# Fitting a nanobody to a charged face of HPr

How do you grip a surface where opposite charges sit side by side? One face of the bacterial phosphocarrier protein HPr mixes glutamates, arginines and a tryptophan along its strands and loops. A side chain attracted to one neighbor may be repelled by the next, and any polar group buried there must make up for the water it loses.

The target sequence: MGRTKSSELEIVNPLGLHARAAAKLVGLANKYESEVWIGKDGQEVNGKSILGVLMLACGQGSRISLRVEGKDADKAHGALADLVGAGFGEI

The starting nanobody: QVKLQQSGGGLVQPGGSLRLSCAASESILGFLLMGWYRQAPGNQRELVATITSDGTTNYADSVKGRFTISRDNAKNTVYLQMNNLEPGDTAVYYCNLRLKVNDDIRRIYWGQGTQVTVSS

Predicted starting complex, target first:
């Protein structure tokens, strides 16, 4: 049925998950059918919601969890992990 | 304020079985997702199995066919039956439960962890 893929990632760009980076993350997440959940400090936020993502307030060096659930979870997780690892194109 | 109490770990020989339990301090009917993760020394915590409120299960490829997640709503408990254990299954196992706060936010509760050691 659906798959669940989960990993921990580090925020590497100097400005962290600020508005532009968050918009890139949310935009990419919305290209996939899978649910996307980004976790920090005992909470998960909807990775397809700009307000949710911005509420995490992740700075450089923050560790986050990425949990993706759905039929295209492997592809979605890979794309999102690559975006985070590339510092949202800001490095 | 949900507390999770884990039990059932220990030392077992290869090929053996263990059943892990995770008892919640309140009803688990309100949680969207329940799961088990594990962490071996030097590795990041990895997903093992999940079960949704409607009973849909998912498993990591490395445990499919050997592990079974289940729940008992009357006992507010989530289980992980682990069969045909291998040395690579050695890790601290953590249960977690995810409560929906709203459409964009979930609260995550973690158990304290239980050691599973597979060795002769």
């Amino acid at each position: 049925m659906g798959r669940t893929k989960s990993s921990e990632l580090e925020i590497v760009n100097p400005l962290g998950l600020h508005a532009r980076a968050a918009a890139k993350l949310v935009g990419l997440a919305n290209k996939y059918e899978s649910e996307v959940w980004i976790g920090k400090d005992g909470q998960e936020v909807n990775g397809k919601s700009i307000l949710g993502v911005l509420m995490l307030a992740c700075g450089q060096g923050s560790r986050i969890s990425l949990r993706v659930e759905g039929k295209d979870a492997d592809k979605a997780h890979g794309a999102l992990a690559d975006l985070v690892g590339a510092g949202f194109g800001e490095i | 304020q949900v507390k999770l109490q884990q039990s059932g770990g220990g030392l077992v020989q290869p090929g053996g079985s263990l059943r892990l339990s995770c008892a919640a301090s309140e009803s688990i009917l309100g949680f969207l997702l329940m799961g088990w993760y594990r962490q071996a020394p030097g590795n990041q915590r990895e997903l093992v199995a999940t079960i949704t409120s409607d009973g849909t299960t998912n498993y990591a490829d490395s445990v499919k066919g050997r592990f079974t997640i289940s729940r008992d709503n009357a006992k507010n408990t989530v289980y992980l039956q682990m069969n045909n254990l291998e040395p690579g299954d050695t890790a601290v196992y953590y249960c977690n439960l995810r409560l929906k706060v709203n459409d964009d936010i979930r609260r995550i509760y973690w158990g304290q962890g239980t050691q599973v050691t597979v060795s002769s």

All structures and binding outcomes here were computed rather than measured. Numbering runs sequentially along each chain, with no antibody scheme.

The starting model laid the nanobody's CDR3 loop along target residues Gly42 to Asn46, with backbone hydrogen bonds between them, while CDR2 and the framework met the target's N-terminal stretch. Each trial mutated the best design so far and was compared with it.

## CDR2 and the target's N-terminus

Asn58Glu, in the first trial, would be expected to bind just as tightly as the starting design. This CDR2 asparagine had rested against target Arg3, whereas the glutamate lay against Met1. The binder also lost its Asp61 salt bridge to Arg3 and its framework contacts with target Thr4 and Glu8. The rearrangement brought no net gain and was not kept.

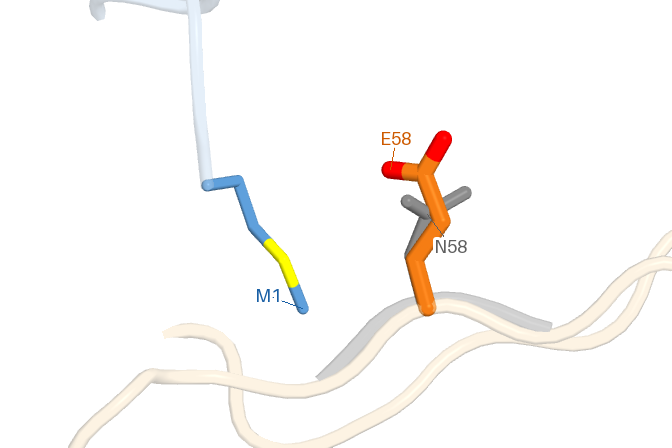
Asn58Glu near target Met1, with the old binder laid onto the new pose, the old side chain gray, the new one orange and target residues blue. Each close-up shows one of several predicted models, with close polar atoms joined by dashes; the discussion ignores those that don't recur across predictions.

Asn58Pro was predicted to be an affinity-neutral change. Proline gave up the packing on target Arg3 and only grazed Met1 and Gly2. Elsewhere, binder Arg106 gained a salt bridge to target Glu44, and binder Lys64 was no longer close to the like-charged Arg3. These shifts may have offset the loss, and the starting design stayed.

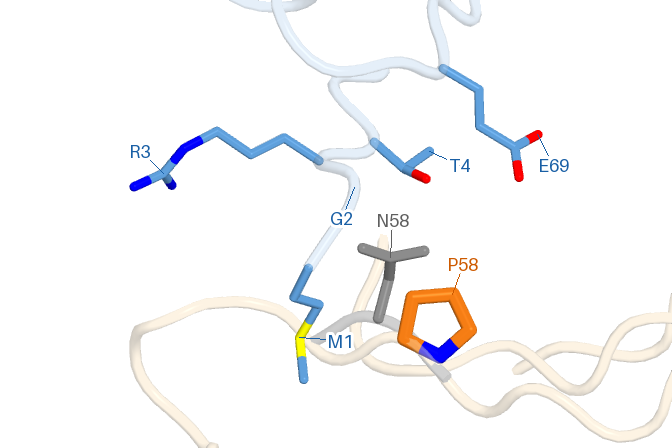
Asn58Pro with target Met1, Gly2, Arg3, Thr4 and Glu69.

## CDR3 along the target strand

Asp104Tyr seemed to hurt predicted binding. The CDR3 aspartate had paired its backbone with target Asn46, packed against that residue and made further hydrogen bonds to Asn46 and Ser49. With tyrosine, no reliable pose emerged, perhaps because a bulky ring fits poorly beside the paired backbones.

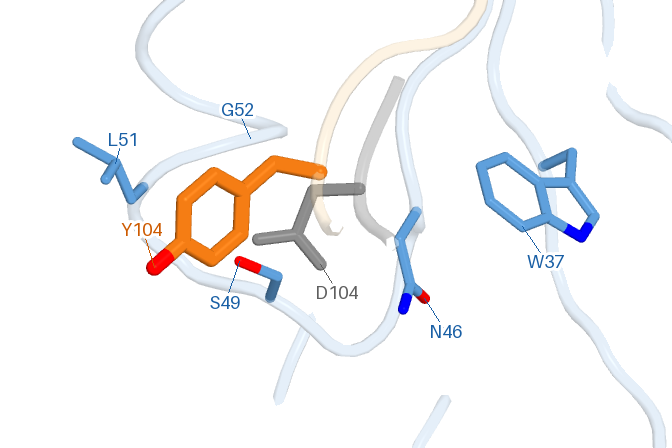
Asp104Tyr with target Trp37, Asn46, Ser49, Leu51 and Gly52.

Asp104Leu left the modelled hold neither firmer nor looser, and was not adopted. Leucine kept only the backbone pairing with target Asn46, while binder Ile105 picked up target Gln43 and binder Arg106 bridged to target Glu44. The aspartate's charge and side-chain hydrogen bonds therefore looked replaceable.

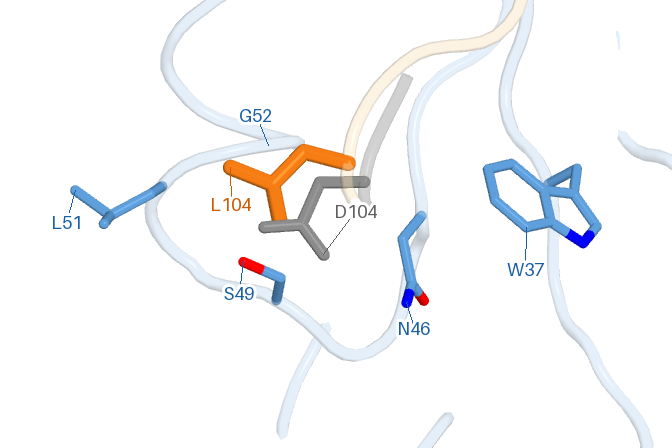
Asp104Leu with target Trp37, Asn46, Ser49, Leu51 and Gly52.

Under Ile105Ser + Arg106Thr, computed binding was worse. In CDR3, Ile105 had touched target Met55, and Arg106 had formed a salt bridge to Glu35, lain against Trp37 and paired its backbone with Glu44. The variant could not be placed with confidence. Threonine lacks arginine's reach and charge, a plausible cause, though the trial could not separate the mutations.

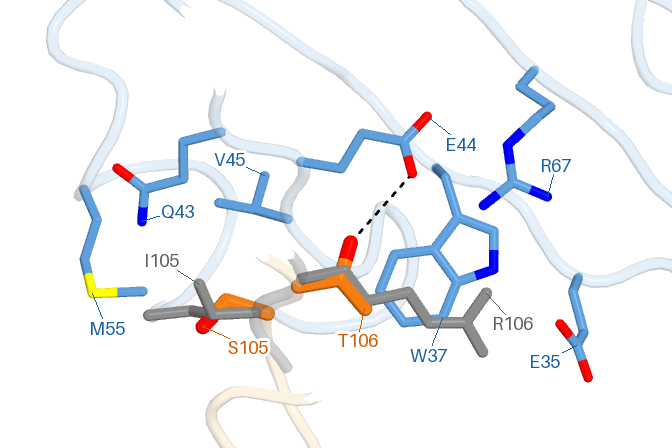
Ile105Ser + Arg106Thr with target Glu35, Trp37, Gln43, Glu44, Val45, Met55 and Arg67.

Ile105Thr was predicted to leave the nanobody better able to bind, and became the best design so far. Threonine let go of target Met55 and just brushed Trp37 and Gln43 through Val45. Binder Arg106 now packed against target Glu44, losing both its Glu35 salt bridge and its unfavorable closeness to Arg67. A smaller, more polar residue may have let the loop settle, though the contacts offered no clear explanation.

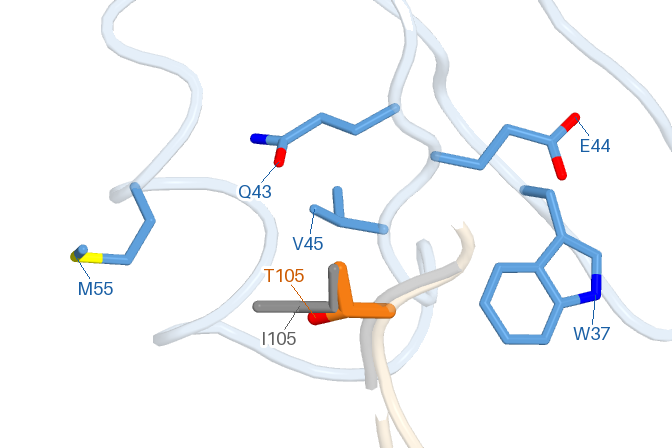
Ile105Thr with target Trp37, Gln43, Glu44, Val45 and Met55.

One would expect Arg98Ser + Arg107Lys to bind more weakly than that design. Both sites lie in CDR3: Arg98 had made a salt bridge to target Glu44 and packed on Arg67, while Arg107 had hydrogen-bonded to the backbone of Asp41 and Gly42. The model found no dependable arrangement for the variant. Serine removes a charge that lysine preserves, but either mutation could have contributed.

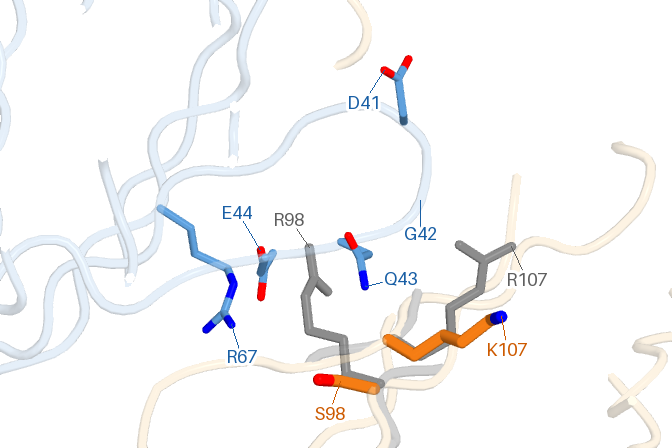
Arg98Ser + Arg107Lys with target Asp41, Gly42, Gln43, Glu44 and Arg67.

Asp103Gly came out as affinity-reducing in the prediction, with an uncertain pose. This CDR3 aspartate had hardly reached target Trp37, so lost contacts explain little. Glycine frees the backbone, and a floppier loop may have been costlier to order against the target.

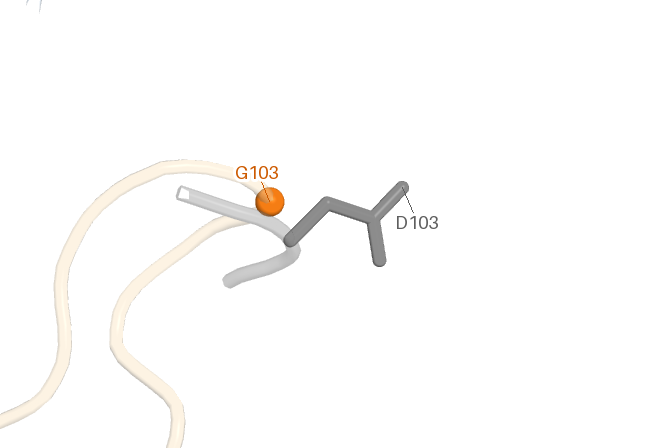
Asp103Gly, with no target residue close enough to be drawn.

Asp104His appeared to hurt modelled binding badly. Where aspartate had hydrogen-bonded to target Asn46 and Ser49, histidine gave no trustworthy pose. It can form hydrogen bonds too, so with tyrosine also disfavored and leucine tolerated, the likelier problem was the shape of a rigid ring.

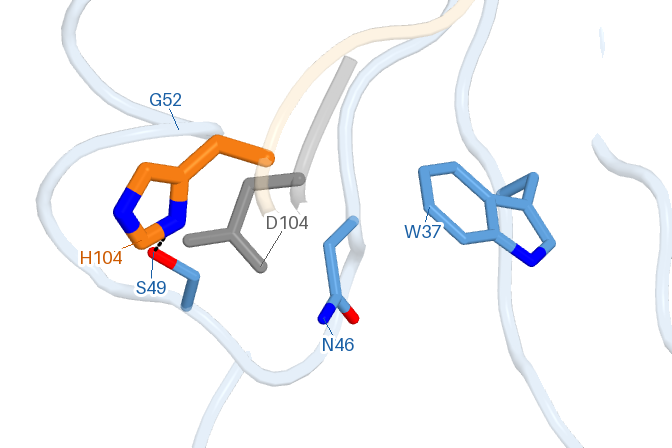
Asp104His with target Trp37, Asn46, Ser49 and Gly52.

Leu33Asp + Asp104Asn gave a firmer predicted hold, and both mutations were carried forward. Asn104 preserved the packing and hydrogen bonds with target Asn46, but not the bond to Ser49. In CDR1, Leu33 had skimmed target Arg67 and Glu69, and Asp33 sat near the like-charged Glu69, hardly an obvious benefit. Binder Ile108 also lost touch with target Gln43. Removing the charge at 104 may have eased its burial, but neither mutation was tested alone.

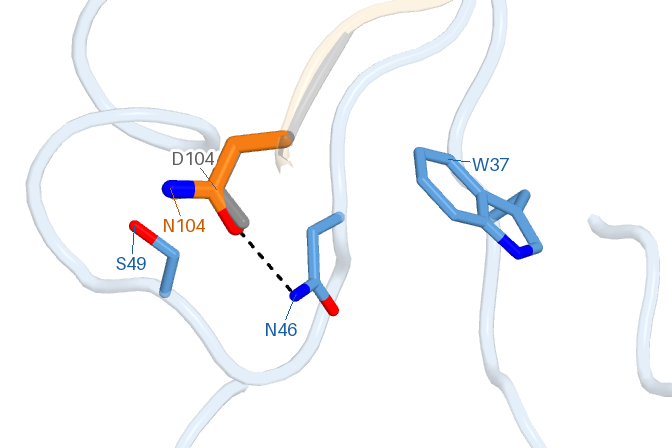
Asp104Asn with target Trp37, Asn46 and Ser49.

## CDR3 and the target's charged patch

Under Thr56Ser + Arg98Phe, predicted binding was far worse, and the pose was unresolved. Thr56, in CDR2, had no consistent contact with the target. Arg98, by contrast, now formed salt bridges to both target Glu44 and Glu69 while packing on Arg67. Phenylalanine cannot pair with either acid, making it the likelier culprit.

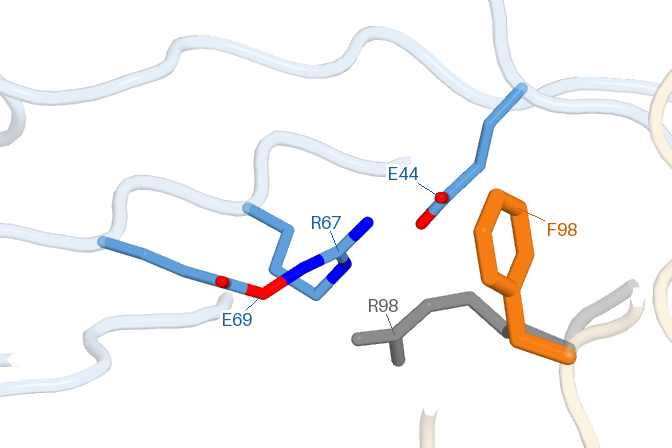
Arg98Phe with target Glu44, Arg67 and Glu69, the variant laid onto the earlier design's pose.

Arg98Gln was predicted to leave the nanobody much less able to bind. Glutamine is fairly long and donates hydrogen bonds, but it cannot replace the salt bridges to target Glu44 and Glu69, and no convincing complex formed. This single mutation suggested that polarity alone was not enough.

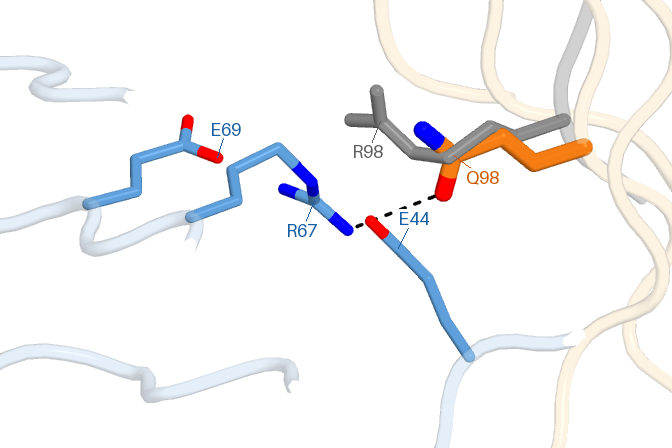
Arg98Gln with target Glu44, Arg67 and Glu69.

Arg98Pro would likewise be expected to bind far more weakly. This variant did yield a pose, in which proline made no lasting target contact, forfeiting the salt bridges and the packing on target Arg67. Binder Arg107 gained a hydrogen bond to the target's Gly42 backbone and binder Ile108 regained Gln43, apparently too little to compensate.

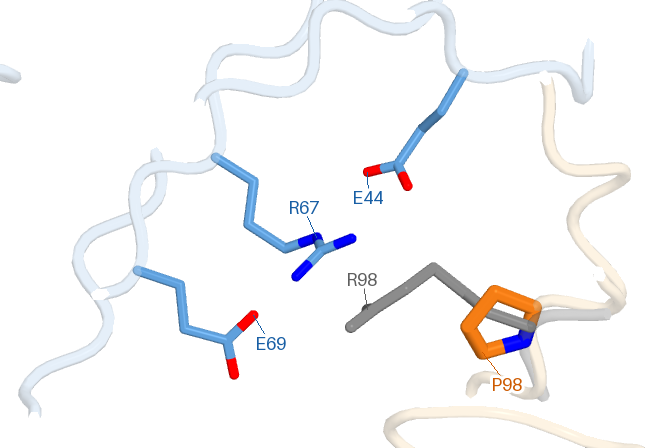
Arg98Pro with target Glu44, Arg67 and Glu69.

Thr105Ser + Arg107Lys was computed to be affinity-neutral and was not kept. Thr105 had come to rest on target Gln43, which serine only grazed, and Lys107 brushed Gly42 much as arginine now did. Binder Asn58 lost a hydrogen bond to the target's Gly2 backbone. That these residues were tolerated here pointed to Arg106Thr and Arg98Ser as the trouble in the earlier pairs, although the backgrounds differed.

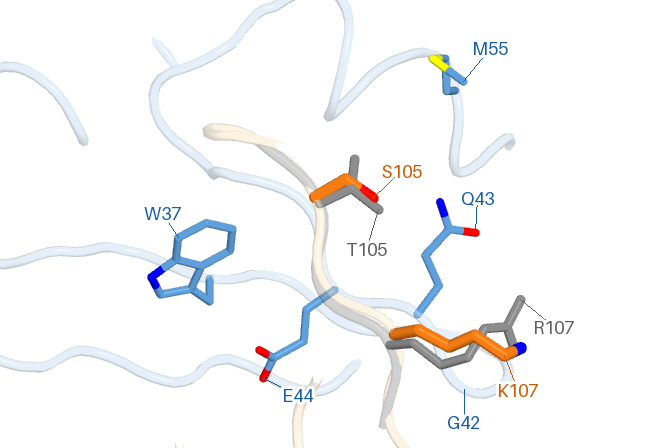
Thr105Ser + Arg107Lys with target Trp37, Gly42, Gln43, Glu44 and Met55.

Arg98His seemed to hurt predicted binding severely and left the placement in doubt. Histidine is shorter than arginine and mostly uncharged at neutral pH, so it probably could not engage target Glu44 and Glu69. Every replacement tried here had removed the positive charge, whose attraction to those acids seemingly outweighed repulsion from target Arg67.

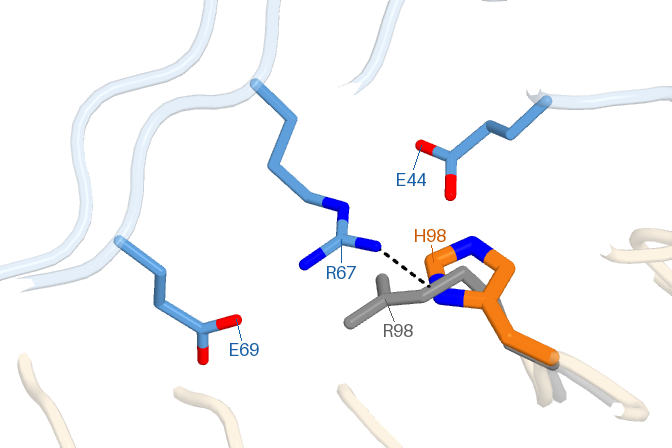
Arg98His with target Glu44, Arg67 and Glu69.

## The target's N-terminus and Gly42 loop

Asn58Glu, tried on the current background, firmed the modelled hold and became the best design so far. The asparagine had hydrogen-bonded to the backbone of target Gly2. Glutamate packed against Gly2 and Arg3 and hydrogen-bonded to Thr4, although binder Asp61 again lost its salt bridge to Arg3. The same mutation had been neutral in the first trial, so the intervening changes may have positioned CDR2 to use the longer side chain.

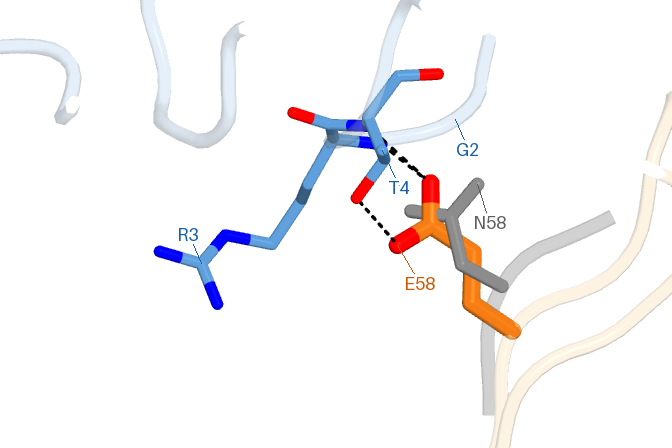
Asn58Glu with target Gly2, Arg3 and Thr4.

Under Val101Glu + Ile108Leu, computed binding was much worse, with no well-defined pose. In CDR3, Val101 had made no persistent target contact, whereas Ile108 had paired its backbone with target Gly42 and packed along Gly42, Gln43 and Glu44. Either the added charge or the altered branching might have disturbed the loop.

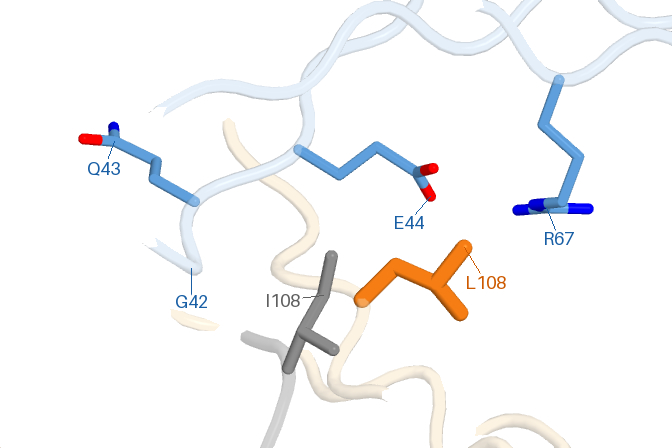
Ile108Leu, in the double mutant, with target Gly42, Gln43, Glu44 and Arg67.

Ile108Leu alone was predicted to leave the nanobody just as able to bind, and was not adopted. Leucine retained the backbone bond and the packing on target Gly42 and Glu44, losing Gln43, while binder Arg106 no longer sat close to target Arg67. This implicated Val101Glu, alone or in combination, in the previous trial, perhaps through loop shape or repulsion from the target's acids.

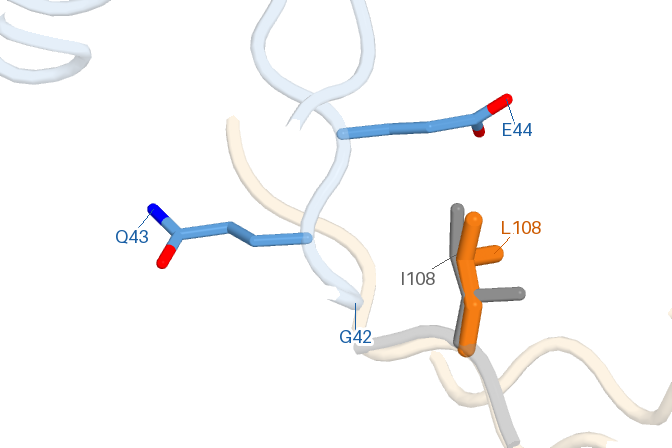
Ile108Leu with target Gly42, Gln43 and Glu44.

## What this face of HPr asks of a binder

The best design overall carried Leu33Asp + Asn58Glu + Asp104Asn + Ile105Thr. It was predicted to bind far better than the start, with moderate confidence in the modelled interface.

The final sequence: QVKLQQSGGGLVQPGGSLRLSCAASESILGFLDMGWYRQAPGNQRELVATITSDGTTEYADSVKGRFTISRDNAKNTVYLQMNNLEPGDTAVYYCNLRLKVNDNTRRIYWGQGTQVTVSS

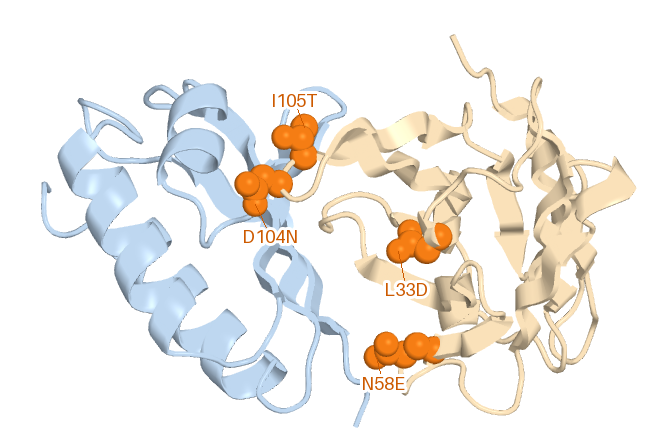
The final complex, with the target pale blue, the binder pale orange and side chains that differ from the start as orange spheres.

The predictions favor a CDR3 that pairs its backbone with target Asn46, Glu44 and Gly42 through binder positions 104, 106 and 108. They most clearly favor arginine at binder position 98, facing target Glu44. Arginine also appears to suit 106, where the final model had it against target Trp37 and once more bridged to Glu35.

Around that core, they favor a small polar residue at binder position 105 and accept isoleucine or leucine at 108. Position 104 takes a residue without a ring, with asparagine favored only in company with Asp33. Glutamate at 58 can engage target Gly2 through Thr4, depending on the rest of the design, while framework Leu47 and Gln44 meet target Thr4 and Glu8.

The changes to avoid, by these predictions, are loss of the positive charge at binder position 98, aromatic rings at 104, glycine at 103, and probably threonine at 106 or glutamate at 101.